Substitutions in a nanobody against a bacterial DUF507 family protein

The target is a bacterial DUF507 family protein: MKLNKEMIDYLSKQIVVQLEEKGLIETGKEQIGVRETVSGIITNDLLVEDKLNDEVKILLEEMGDELDKKNINYRKMFQLVKQKLARERGLIL

The starting nanobody, numbered sequentially rather than by an antibody scheme: QLQLQESGPGLVKPSETLSLTCTVSGGSSALITNPLGWIRQPPGKGLEWIGHILLGDFPFYNPSLENRVTISVDTSKNQFSLKLSSVTAADTAVYYCARFSRRSMEVDHRGQGTLVTVSS

Every structure and binding effect described here is computed, and none has been measured.

What does p.Arg102Leu do to the starting design? It is predicted to impair binding severely. In CDR3, Arg102 lies against the target's Leu59, Glu62 and Met63 and forms a salt bridge with Glu62. With leucine, no reliable complex emerges, which suggests that a hydrophobic side chain cannot replace arginine's charge and reach.

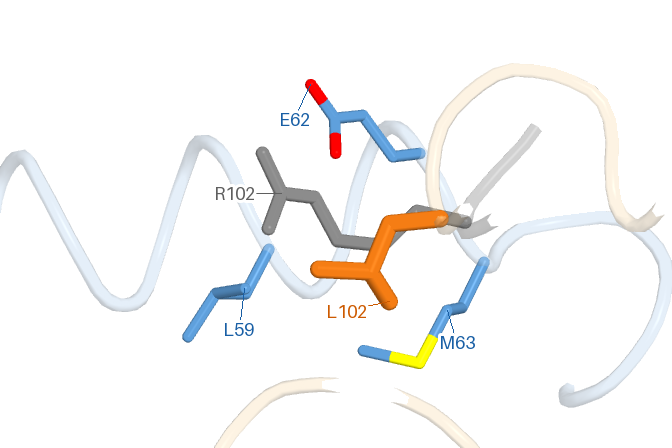
The p.Arg102Leu site, with the old side chain gray, the new one orange, and target Leu59, Glu62 and Met63 blue. Only one of the repeated predictions is pictured each time, with dashes for its possible hydrogen bonds; a bond that most other predictions lack is treated as absent in the text.

How does p.Pro35Trp fare in CDR1? Predicted binding is greatly reduced. Pro35 rests on the target's helical Met63, and the tryptophan design cannot be placed with confidence. The large indole probably does not fit where the compact proline ring sits.

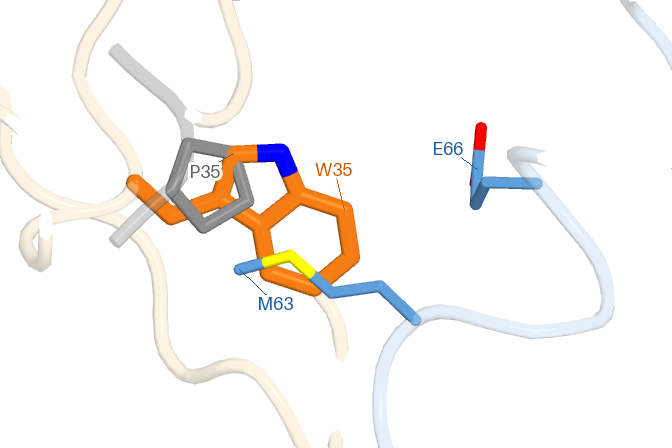
The p.Pro35Trp substitution beside target Met63 and Glu66.

Does p.Ser101Gly make a difference? It is predicted to be neutral. Neither residue keeps a steady contact with the target from this CDR3 position, so the hydroxyl appears dispensable. The starting design remains the current lead.

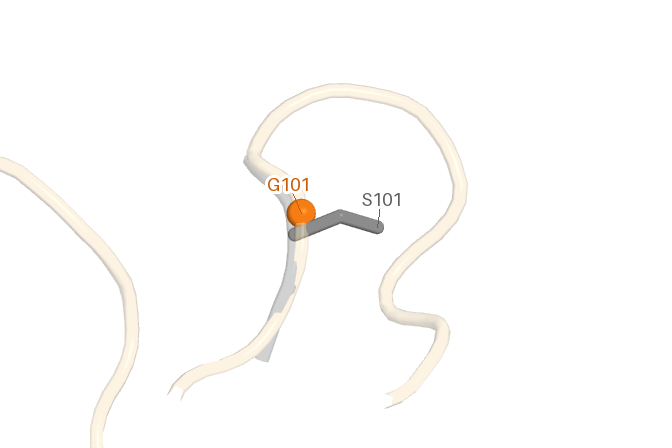
The p.Ser101Gly site, with no target residue near enough to draw.

What follows from p.Ser29Arg? The design is far less likely to bind, by the model. Ser29 in CDR1 only grazes target Glu88. Arginine could in principle pair with that acid, yet no dependable binding mode appears, perhaps because the loop needs a small residue here.

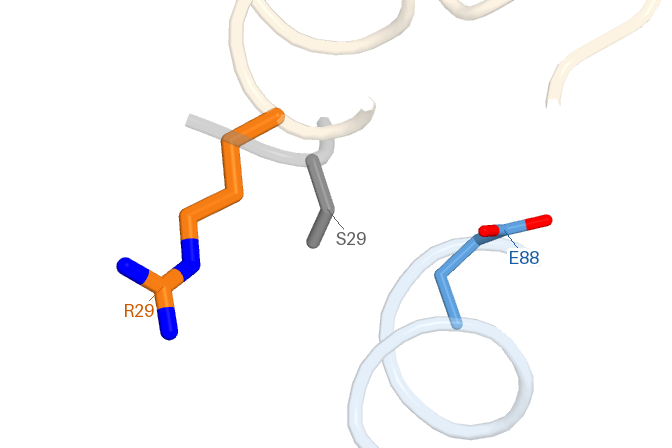
The p.Ser29Arg substitution near target Glu88.

How do p.Ser29Met/p.Leu31Met/p.Leu55Phe act together? They are predicted to be strongly deleterious. In the current lead, Ser29 lies near target Glu88, the backbone of Leu31 hydrogen-bonds to that acid, and Leu55 in CDR2 meets target Met63, Leu67 and Val81. The new design has no convincing placement, and the blame cannot be assigned to any one substitution.

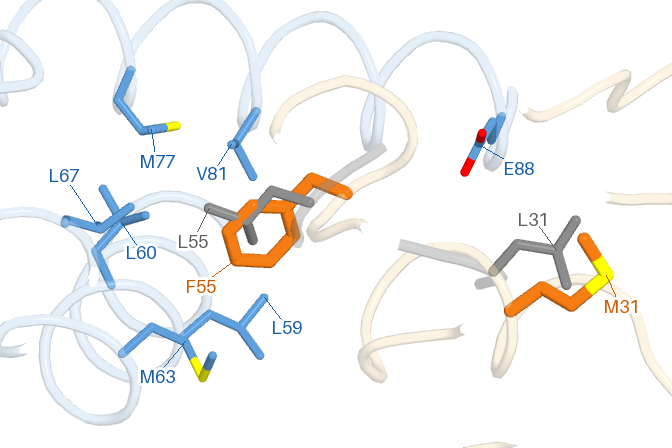
The p.Leu31Met/p.Leu55Phe sites with target Met63, Leu67, Val81 and Glu88.

What about p.Phe60His in CDR2? The modelled interface deteriorates sharply. Phe60 lies along target Glu66, Lys69 and Lys70, whose charged tips sit on hydrocarbon stems. Histidine leaves the complex uncertain, possibly because its smaller, more polar ring covers those stems poorly.

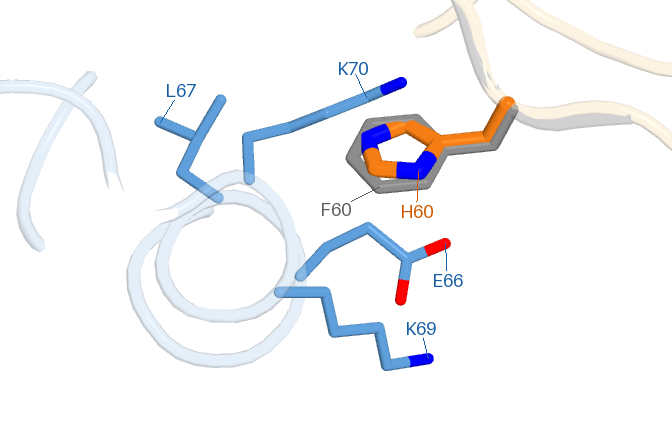
The p.Phe60His design overlaid on the earlier pose, with target Glu66, Lys69 and Lys70.

What happens with p.Leu54Tyr? Predicted binding falls steeply. Leu54 in CDR2 nestles among target Met63, Glu66 and Leu67, and the tyrosine design finds no well-defined position. A bulky, rigid ring may be unable to follow the helix surface as leucine does.

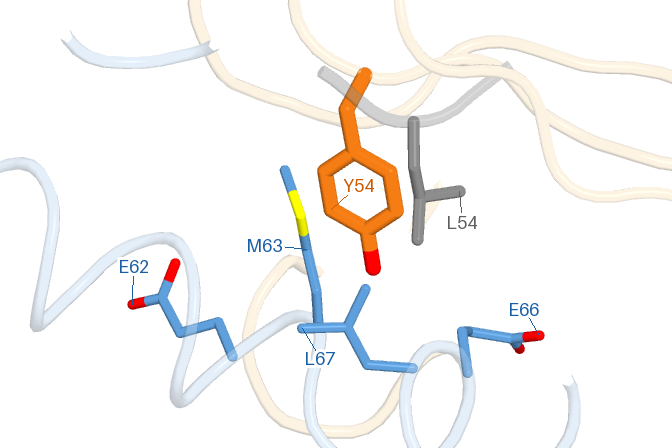
The p.Leu54Tyr substitution among target Glu62, Met63, Glu66 and Leu67.

How does p.Asp57Glu compare? It is predicted to improve binding greatly, and this design becomes the current lead. Asp57 in CDR2 both leans on target Lys84 and forms a salt bridge with it, while Glu57 keeps just the bridge. The extra methylene may let the charges meet more comfortably, but the contacts do not explain so large a gain.

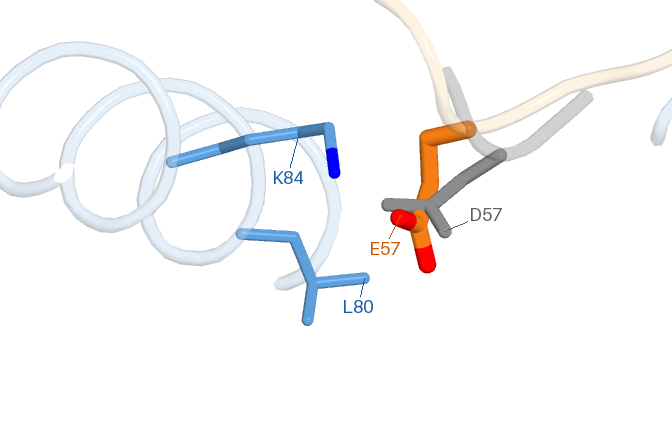
The p.Asp57Glu substitution beside target Leu80 and Lys84.

With Glu57 carried forward, what does p.Phe60Tyr do? It is predicted to be highly deleterious. Phe60's fit against target Glu66, Lys69 and Lys70 gives way to an unreliable complex. Since histidine fares similarly, this site seems to prefer a ring without polar atoms, despite its charged surroundings.

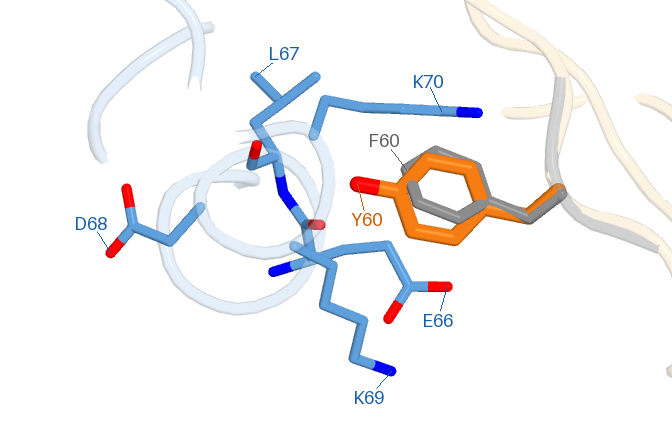
The p.Phe60Tyr design overlaid on the earlier pose, with target Glu66 through Lys70.

What comes of p.Leu55Ile/p.Phe60His/p.Arg103Lys? Binding becomes much less likely, by the model. In the current lead, Leu55 touches target Leu59, Met63 and Val81, and Arg103 rests on target Glu62. The new design cannot be placed reliably. Histidine at binder position 60, already unfavorable alone, could account for this, so the other substitutions cannot be judged.

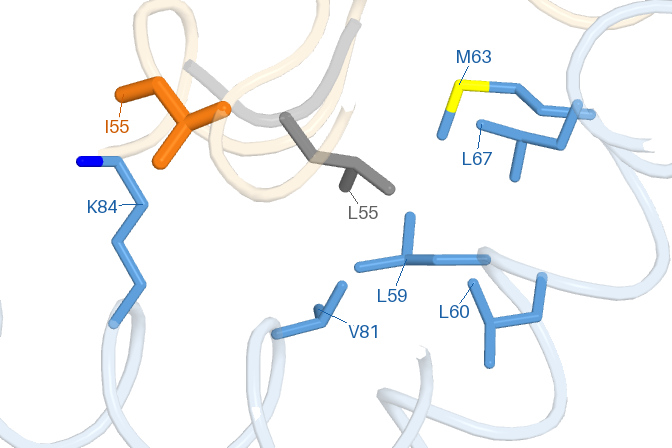
The p.Leu55Ile site overlaid on the earlier pose, with target Leu59, Met63 and Val81.

How does CDR2 respond to p.Leu55Phe/p.Phe58Ile/p.Pro59Thr? The modelled interface improves, making this the current lead. Phe55 keeps leucine's contacts with target Leu59, Met63 and Val81 and also reaches Leu60, Leu67 and Met77. Ile58 retains target Ile72 and Met77 while trading Leu67 for Lys70, and Thr59 preserves the backbone hydrogen bond to that lysine. Fuller coverage of the hydrophobic patch is a plausible cause, though the credit belongs to the set. Phe55 also appeared in an earlier, unfavorable combination, a reminder that a group's result need not apply to each member.

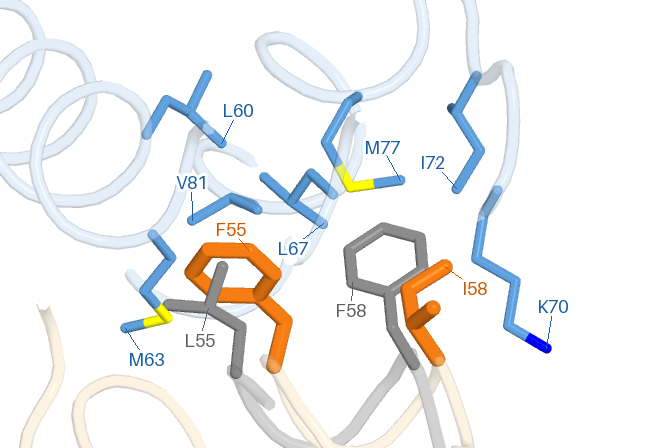
The p.Leu55Phe/p.Phe58Ile sites with target Leu60, Met63, Leu67, Lys70, Ile72, Met77 and Val81.

On that background, what is the effect of p.Thr33Ile/p.Gly56Leu/p.Glu106Gly? Predicted binding is essentially unchanged, and the current lead stays. Ile33 touches target Leu59 as threonine does, Leu56 settles against target Lys84 where glycine only brushes it, and binder position 106 has no lasting contact either way. Ser29 gains a hydrogen bond to target Glu88, and Glu57 gains packing against Lys84. Added contacts evidently need not make a better design.

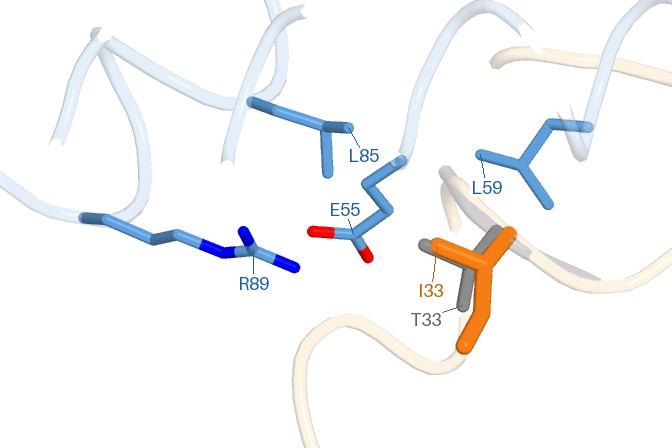
The p.Thr33Ile site with target Glu55, Leu59, Leu85 and Arg89.

Where does p.Phe55Ser/p.Glu57Asp/p.Arg102Lys take the design? Predicted binding is drastically reduced, and no trustworthy complex remains. Serine is too small and polar to cover Phe55's hydrophobic patch. The other substitutions keep their charges but shorten the side chains that bridge to target Lys84 and Glu62. Any of these changes could contribute.

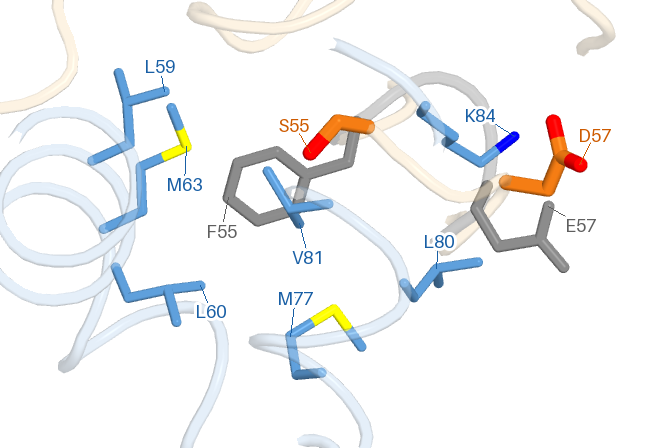
The p.Phe55Ser/p.Glu57Asp sites overlaid on the earlier pose, with target Met63, Met77, Leu80, Val81 and Lys84.

And p.Ser29Gly/p.Glu57Asp/p.Thr59Asn? The combination is predicted to be neutral and is not carried forward. Gly29 loses serine's hydrogen bond to target Arg89. Asp57 only skims target Leu80 and Lys84, giving up glutamate's packing and salt bridge, while Asn59 keeps the backbone bond to target Lys70. New contacts, from Thr33 to target Leu85 and from framework Thr75 to target Glu88, may compensate. The advantage of Glu57 thus seems to depend on context.

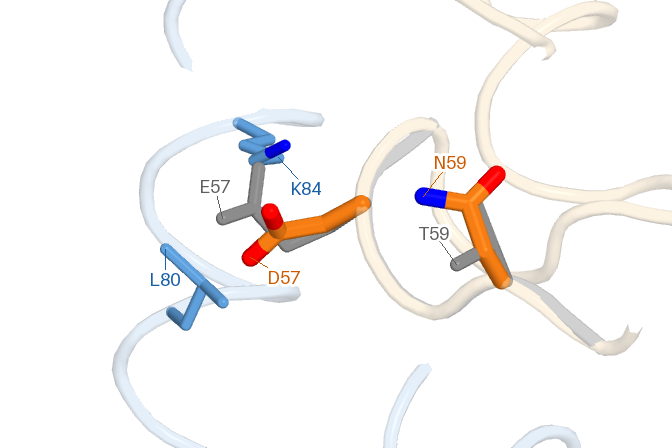
The p.Glu57Asp/p.Thr59Asn sites with target Leu80 and Lys84.

What does p.Thr33Val change? The modelled interface is about as good as before, so the current lead stands. Valine resembles threonine in shape and touches the same target residue, Leu59, suggesting that the hydroxyl matters little here.

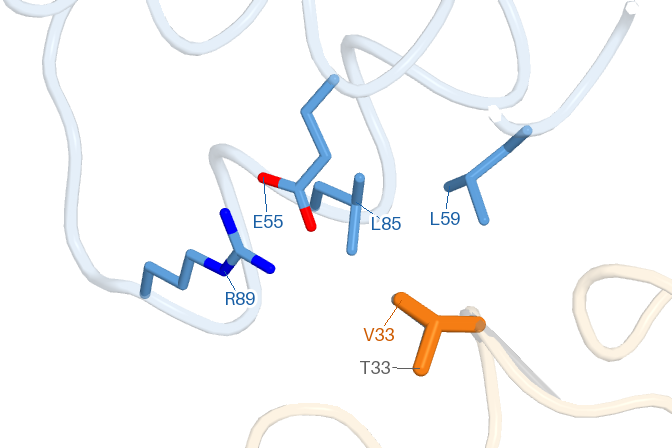
The p.Thr33Val substitution with target Glu55, Leu59, Leu85 and Arg89.

How does p.Ser29Leu perform? It is predicted to impair binding heavily. Leucine's side chain cannot make Ser29's hydrogen bond to target Arg89, and the binder's placement becomes uncertain. The neutral glycine design also lacks that bond, so bulk is the likelier problem.

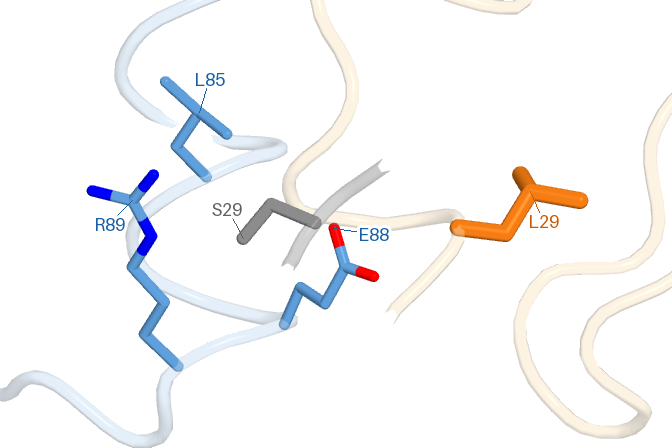
The p.Ser29Leu design overlaid on the earlier pose, with target Leu85, Glu88 and Arg89.

What results from p.Ser29Gln/p.Ile32Tyr/p.Leu54Met? The modelled interface deteriorates greatly. Gln29 rests on target Glu88 instead of bonding to Arg89, and Tyr32 keeps target Lys84 but exchanges hydrophobic Leu85 for Glu88. Met54 retains leucine's partners, while Phe55 loses target Met77. Larger CDR1 residues may nudge the binder out of position, although no single cause is isolated.

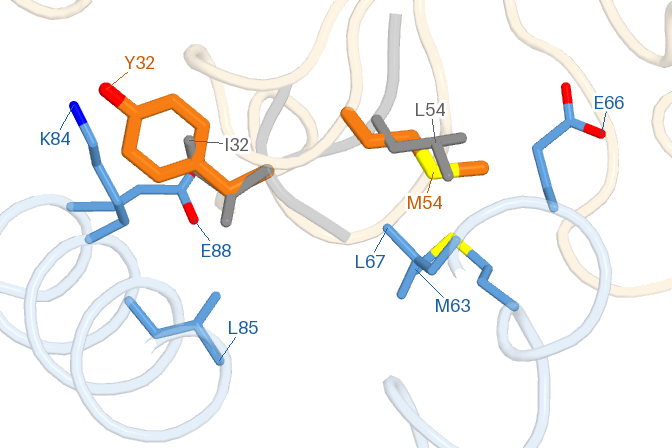
The p.Ile32Tyr/p.Leu54Met sites with target Met63, Glu66, Leu67, Lys84, Leu85 and Glu88.

What is the effect of p.Ile58Val? The design is about as likely to bind, by the model, and Ile58 stays. Valine keeps target Ile72 but no longer reaches Lys70 or Met77, so those contacts appear to add little from this position.

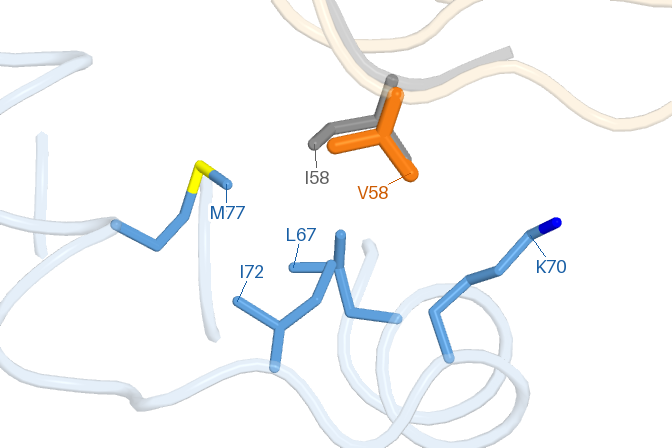
The p.Ile58Val substitution with target Leu67, Lys70, Ile72 and Met77.

How does p.Glu57Leu/p.Thr59Gln/p.Arg103Tyr turn out? It is predicted to be strongly deleterious. Leu57 touches target Lys84 but loses the salt bridge and the contact with Leu80. Tyr103 scarcely reaches target Glu62, where arginine rests, and Gln59 keeps the backbone bond to target Lys70. Removing charges that complement the target is a likely cause, but their separate effects are unknown.

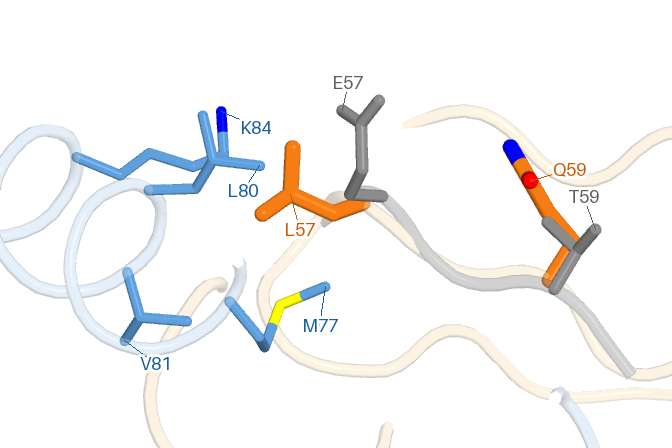
The p.Glu57Leu/p.Thr59Gln sites with target Met77, Leu80, Val81 and Lys84.

The best design overall carries p.Leu55Phe/p.Asp57Glu/p.Phe58Ile/p.Pro59Thr: QLQLQESGPGLVKPSETLSLTCTVSGGSSALITNPLGWIRQPPGKGLEWIGHILFGEITFYNPSLENRVTISVDTSKNQFSLKLSSVTAADTAVYYCARFSRRSMEVDHRGQGTLVTVSS

Its predicted binding is greatly improved over the start, with moderate confidence in the modelled interface.

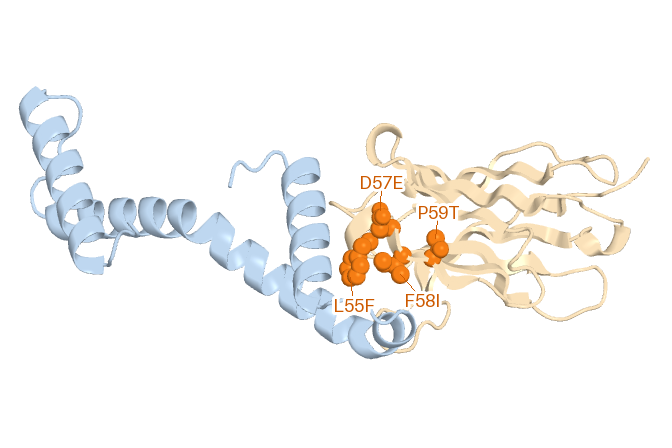
The final complex, with the target pale blue, the binder pale orange and side chains that differ from the start as orange spheres.

The predictions favor a hydrophobic CDR2 laid across the target's helices around Met63, Leu67, Met77 and Val81. On the binder, this means leucine at 54, phenylalanine at 55 together with isoleucine or valine at 58, and phenylalanine at 60. Binder position 59 bonds through its backbone and appears to accept several side chains, while Ile32 and Pro35 extend the nonpolar contact from CDR1.

Around that core, the predictions favor complementary charges: Arg102 against target Glu62, and an acid at 57, preferably glutamate, near target Lys84. Binder positions 33 and 101 tolerate the modest changes tried. The changes to avoid, by the model, are large side chains at 29, bulky aromatics at 35 or 54, polar rings at 60, and hydrophobic replacements for the salt-bridging residues.